Side-chain requirements for a minibinder to mitochondrial ribosomal protein S6

A binder at this site on Polytomella mitochondrial ribosomal protein S6 faced a mixed chemical problem. Helices and strands presented nonpolar side chains beside charged ones and exposed backbone, so the binder had to cover greasy surface without leaving polar groups stranded. All structures and changes in binding described here were computed, not measured.

The target sequence was: MPLYELLCLVKPLAKPEVATLMKGVGQRVLSKGGFITEVQSYGEQQLAYDIRRPFERYPSAHIFKMEFAAPTDSVAPLINDFKINEKFLRWVILKRPTYKRTIEELMEEVKAQENEEAKATQSA

The starting design was: MDEEEFRDWMDFLGEYLAANMERARREGDERLARLLADRYRVYRAVWGDRFEEALERARRRRAQ

Co-folded model of the target and the binder:
């Protein structure tokens, strides 16, 4: 299951509205059997270049990042969600070519952690 | 990301897991149950007690 890094620029909305957009992205990933490994909101940021739309200019945007693992066929529906929602101004998605080992390493760390917790509980 | 935003995100993940664990149990869906157990392990490893607390809050809300 490949790992992706997604950066989204959305309209400079209030935090609750941005959270709703972030949860929408998360729900798409989760519904496809994926999982989320990192989330970060950078708040409203001034842009080096305004993002232009036919009737509006955006000198700032709310920026968030999400790292997730998901089936390859989950990406196109996600991009379509961005295209149809005017609140999404720009998005960049990168497939991590070497991240397969990192996911496997994470899962091994989880197993090791569970074993140590079980041993500690049993010893107590 | 500030503390309120982070807590809100944790609650989103906790609710997702709690709701789907109930569904898997109700429907006898063993594949879903195994998937969710793997997801629990990942989120526990990534976010630790913060995720565990959110999952417990979600379970209490759903059990009411």
């Amino acid at each position: 299951m490949p790992l992706y890094e997604l950066l989204c620029l959305v309209k400079p909305l209030a935090k609750p509205e941005v959270a709703t957009l972030m949860k929408g992205v998360g729900q798409r990933v989760l519904s496809k059997g994926g999982f989320i490994t990192e989330v970060q909101s950078y708040g409203e940021q001034q842009l080096a270049y305004d993002i232009r739309r036919p009737f509006e200019r955006y000198p700032s945007a709310h920026i968030f990042k999400m790292e997730f693992a998901a089936p390859t066929d989950s990406v196109a529906p996600l991009i379509n969600d961005f295209k149809i929602n005017e609140k999404f101004l720009r998005w960049v998605i990168l497939k991590r070519p070497t991240y397969k080992r990192t996911i496997e390493e994470l899962m091994e760390e989880v197993k090791a952690q569970e074993n140590e917790e079980a041993k500690a509980t049993q010893s107590a | 990301m500030d503390e309120e935003e982070f807590r809100d995100w944790m609650d989103f993940l906790g609710e997702y897991l709690a709701a789907n664990m109930e569904r898997a149990r109700r429907e006898g869906d063993e594949r879903l149950a195994r998937l969710l157990a793997d997801r629990y392990r990942v989120y526990r490893a990534v976010w630790g007690d913060r995720f565990e607390e959110a999952l417990e809050r979600a379970r209490r809300r759903r059990a009411q």

The first step put asparagine in place of the binder's Arg41 and glutamate in place of its Arg44, and the predicted verdict on binding was strongly unfavorable. Arg41 had lain against target Val110 and formed a salt bridge with Glu114, while Arg44 had no stable partner. The variant could not be placed reliably, perhaps because the pair turned the charge negative near an acidic patch.

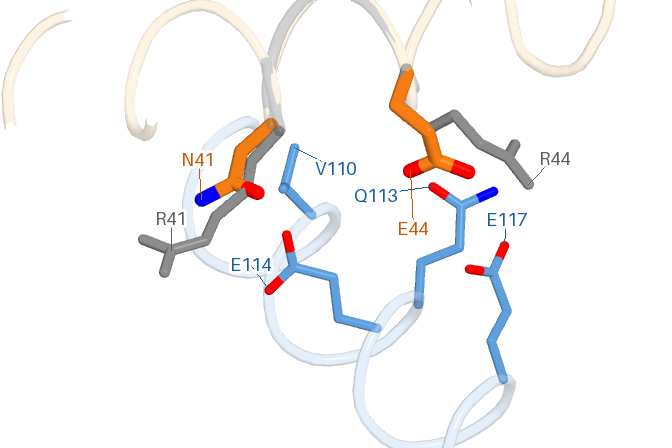
Asn41 and Glu44 overlaid on the earlier pose near target Val110 and Glu114, with old side chains gray, new ones orange and target residues blue. Here and below, any dashes link polar atoms that lie close in one sampled model; the text goes by what most predictions agree on, which may be fewer bonds.

With phenylalanine in place of Leu13 and asparagine in place of Arg41, the binder was expected to bind far less avidly than the starting design. Leu13 had only grazed target Leu30 and Ile36. No dependable pose emerged, and either crowding there or the missing salt bridge could have been responsible.

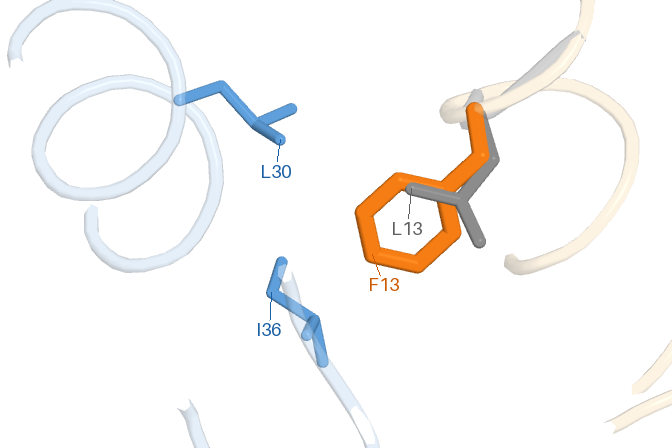
Phe13 in place of leucine, overlaid on the earlier pose beside target Leu30 and Ile36.

A variant with tyrosine in place of Trp47 was predicted to be much the weaker binder. The tryptophan had covered target Ile36, Thr37 and Glu38 along a strand. The smaller ring alone left the pose uncertain, suggesting that this version of the binder relied on that coverage.

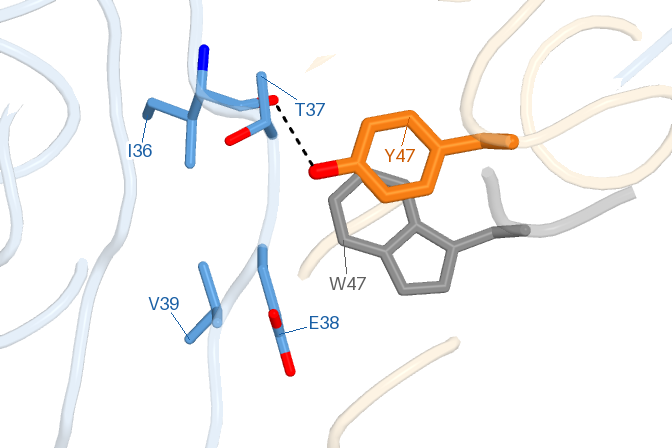
Tyr47 in place of tryptophan, with target Ile36, Thr37 and Glu38.

In the presence of serine in place of Glu5 and valine in place of Asp38, modelled binding appeared greatly diminished. Glu5 had rested against target Lys15, and Asp38 had just brushed Met107. Both edits removed negative charge, and without a trustworthy pose this step could not separate their effects.

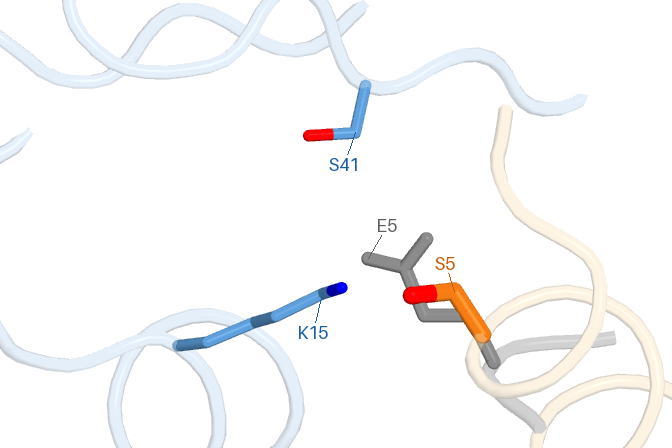
Ser5 in place of glutamate, with target Lys15 and Ser41.

For methionine in place of Arg39 and valine in place of Arg41, the computed call was far worse. Arg39 had hydrogen-bonded to the backbone of target Gly33 and Gly34 and leaned on Phe35. Neither new side chain could supply the hydrogen bonds or charge of arginine, a plausible reason why no clear pose was found.

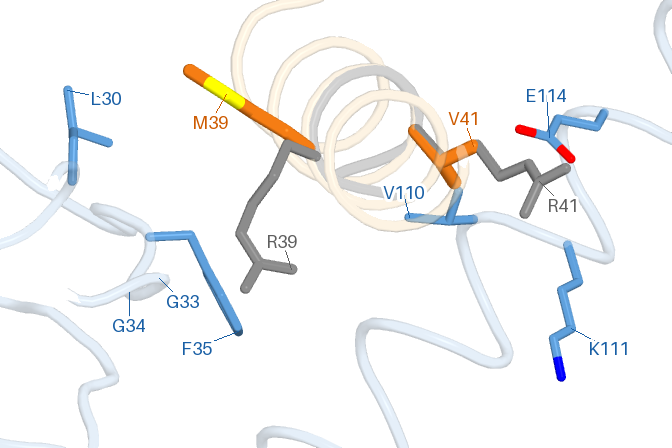
Met39 and Val41 in place of arginines, overlaid on the earlier pose near target Gly34, Phe35 and Glu114.

The predicted verdict on tryptophan in place of Phe12, with leucine in place of Arg39, was also strongly unfavorable. Phe12 had sat over Gly26 of a target helix, among Lys23, Gln27 and Leu30. The pose became doubtful, possibly because tryptophan overfilled that hollow or because leucine could not bond to the glycine loop.

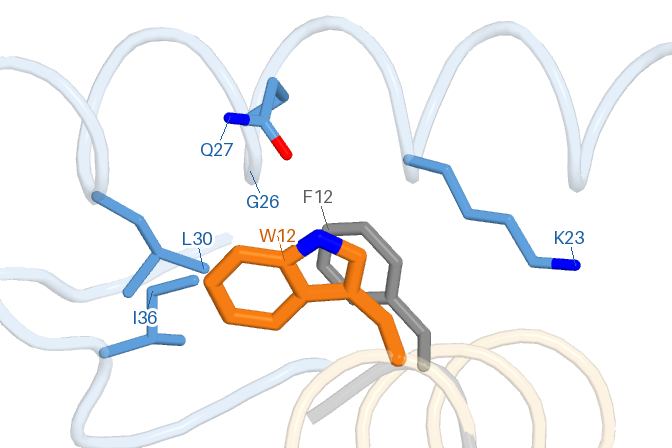
Trp12 in place of phenylalanine, overlaid on the earlier pose by target Lys23, Gly26, Gln27 and Leu30.

The binder with asparagine in place of Asp2 and glutamate in place of Trp9 was expected to bind far less avidly. Asp2 had formed a salt bridge with target Lys15, and Trp9 had nestled among Met22, Lys23, Ile36, Val39 and Met66. A carboxylate in that largely nonpolar pocket would be costly, although the lost salt bridge may also have unsettled the pose.

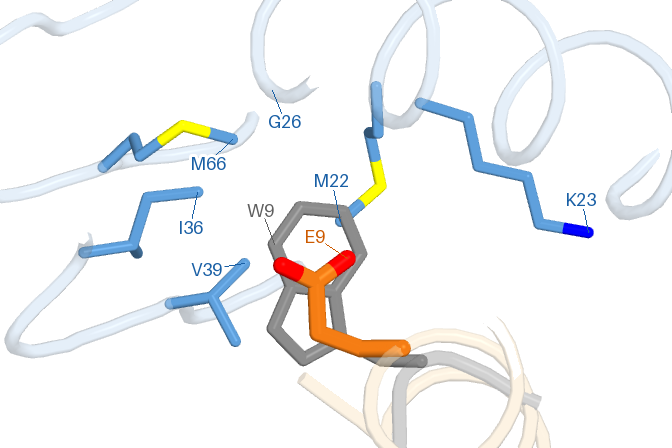
Glu9 in place of tryptophan, overlaid on the earlier pose near target Met22, Ile36, Val39 and Met66.

A variant carrying only serine in place of Glu5, still built from the starting design, was predicted to be a much weaker binder. This edit therefore sufficed to lose a reliable pose. Serine presumably lacked the reach and charge to complement target Lys15.

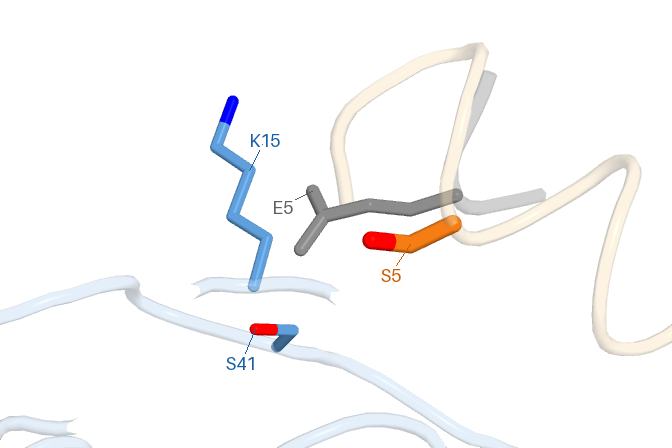
Ser5 in place of glutamate, overlaid on the earlier pose beside target Lys15 and Ser41.

With phenylalanine in place of Trp9 and histidine in place of Tyr16, modelled binding appeared greatly enhanced, and this became the best design so far. Phe9 kept the pocket partners of tryptophan, and His16 still met target Leu30. The binder's Leu35 and Asp38 gained contact with target Phe35, while Arg39 traded its backbone bond to Gly33 for one to Leu30. Binder Tyr43 lost its contact with Phe35 and its bond to the Ile36 backbone. The smaller rings may have let the helices settle differently, but neither edit could be credited alone.

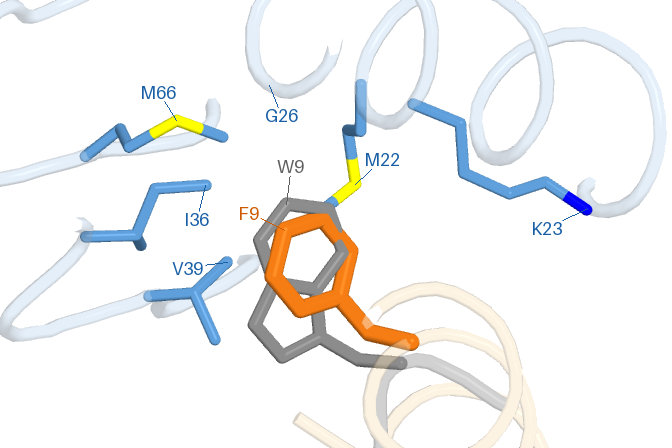
Phe9 in place of tryptophan, with target Met22, Lys23, Ile36, Val39 and Met66.

For glutamate in place of Arg7, the computed call was better, and the edit was carried forward. Neither side chain touched the target consistently, so the contacts did not explain the gain.

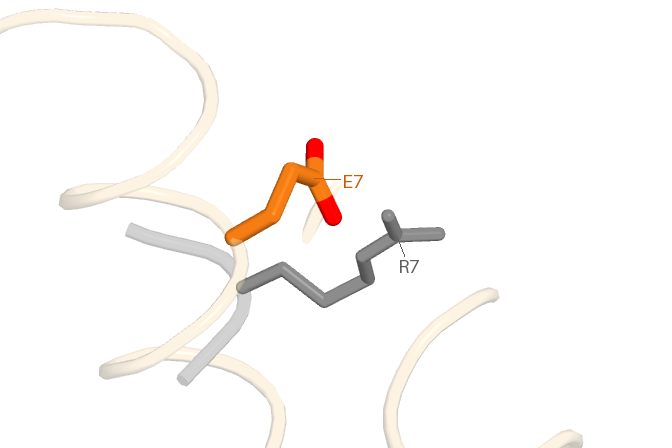
Glu7 in place of arginine, with no target residue close enough to draw.

Glutamate in place of Asp2, with asparagine in place of Asp38, drew a strongly unfavorable prediction against the best design so far. Glu2 preserved the salt bridge to target Lys15, whereas Asn38 stayed on Phe35 but lost Met107. These modest contact changes did not readily account for so large a decline.

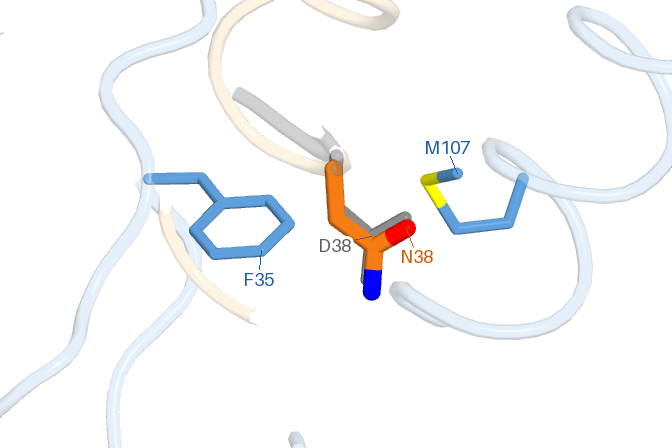
Asn38 in place of aspartate, with target Phe35 and Met107.

With valine in place of Phe9 and glycine in place of Leu35, the binder was expected to bind far less avidly, and its pose was unresolved. Valine probably underfilled the pocket that both aromatic rings had occupied. Glycine removed the side chain that met target Gly33 and Phe35, and may also have loosened the binder's second helix.

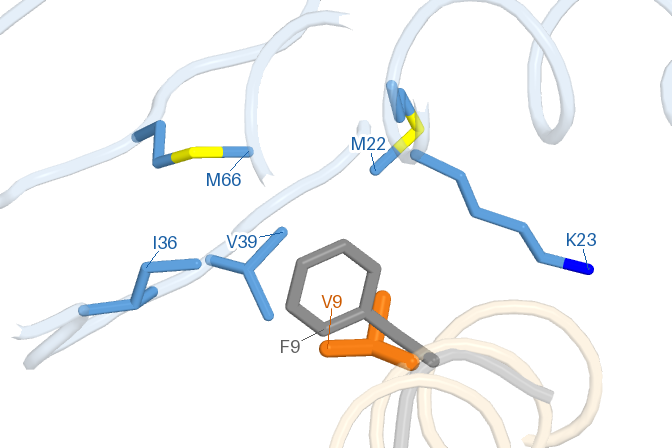
Val9 in place of phenylalanine, overlaid on the earlier pose near target Met22, Ile36, Val39 and Met66.

The variant with histidine in place of both Asp8 and Arg39 was predicted to be much the weaker binder, with no secure placement. Asp8 had formed a salt bridge with target Lys23, and Arg39 had reached the backbone of Leu30 and Gly34. Histidine, mostly neutral and shorter than arginine, seemed ill suited to either role.

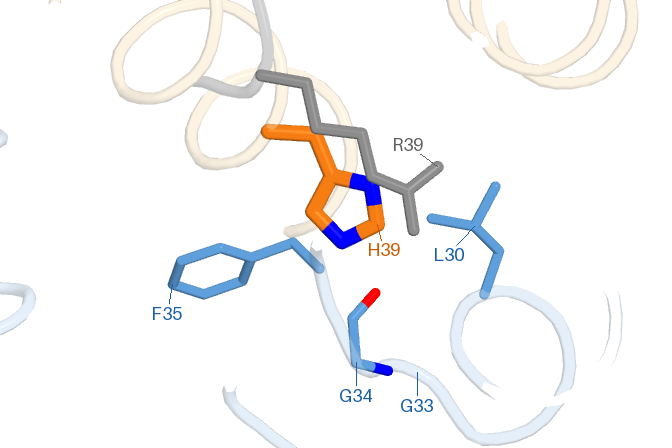
His39 in place of arginine, with target Leu30, Gly33, Gly34 and Phe35.

In the presence of serine in place of Leu36 and tyrosine in place of Trp47, modelled binding appeared enhanced, and both edits joined the best design so far. Binder position 36 had no lasting target contact before or after. Tyr47 still lay on target Thr37 and Glu38, and now hydrogen-bonded to the backbone of Ile36 and Glu38. Binder Tyr43 regained its bond to the Ile36 backbone, Leu13 met Ile36, and Phe6 met Val39. Since Tyr47 had fared badly in the starting design, any benefit from it probably depended on Ser36 or the edits retained earlier.

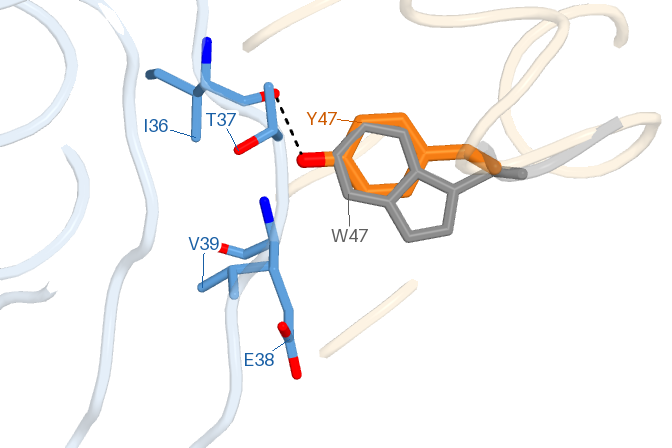
Tyr47 in place of tryptophan, with target Ile36, Thr37, Glu38 and Val39.

For asparagine in place of His16 and glutamine in place of Tyr43, the computed call was far worse. His16 had covered target Leu30, and Tyr43 had both touched Ile36 and bonded to its backbone. The pose was no longer credible, perhaps because the amides lacked the rings' flat packing surface.

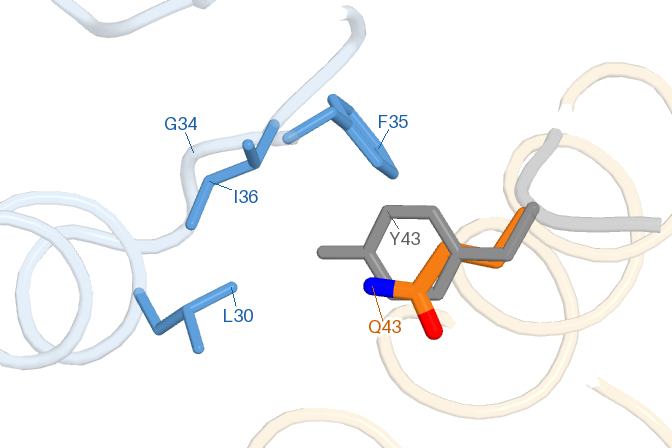
Gln43 in place of tyrosine, with target Leu30, Phe35 and Ile36.

The predicted verdict on arginine in place of Ala45 was neutral, and alanine was kept. Arginine maintained the contact with target Val110 and added a salt bridge to Glu109, but came close to the positive Arg101. Attraction and repulsion may have roughly cancelled.

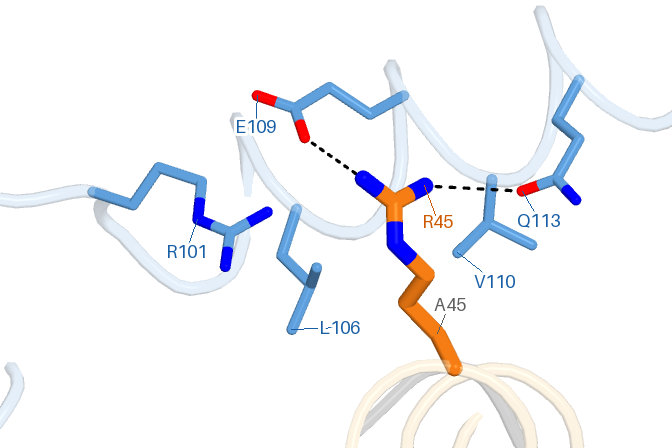
Arg45 in place of alanine, with target Arg101, Glu109 and Val110.

The best design overall combined Glu7, Phe9, His16, Ser36 and Tyr47. It had a confidently modelled interface and was predicted to bind far better than the start.

Its sequence was: MDEEEFEDFMDFLGEHLAANMERARREGDERLARLSADRYRVYRAVYGDRFEEALERARRRRAQ

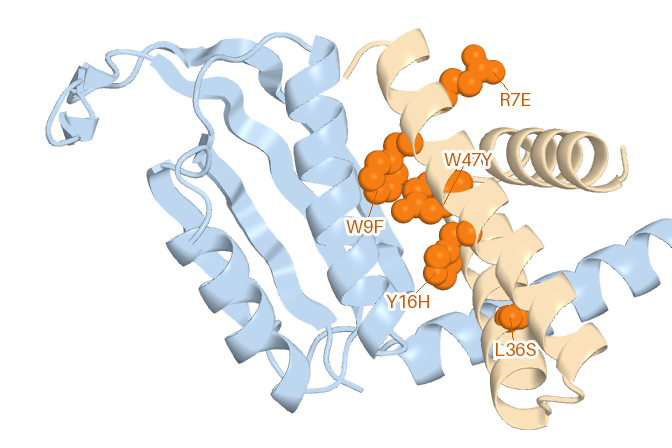
The final complex, with the target pale blue, the binder pale orange and side chains that differ from the start as orange spheres.

The predictions favored an aromatic core on the binder: Phe9 in the pocket lined by target Met22, Ile36, Val39 and Met66, Phe12 over Gly26, and His16 on Leu30. Target backbone was served by the binder's long Arg39 and by Tyr43 and, in the right surroundings, Tyr47, while binder Leu35, Asp38 and Val42 covered target Phe35. At the rim, the models favored acidic residues at binder positions 2, 5 and 8, facing target Lys15 and Lys23, and arginines at 41 and 44, facing Glu114. They argued against shortening Glu5 to serine, putting a small or charged residue at position 9, replacing the rings at 16 and 43 with amides, or giving up Arg39 or Arg41, although all but the first rested on paired edits. Extra positive charge beside target Arg101 brought no predicted gain.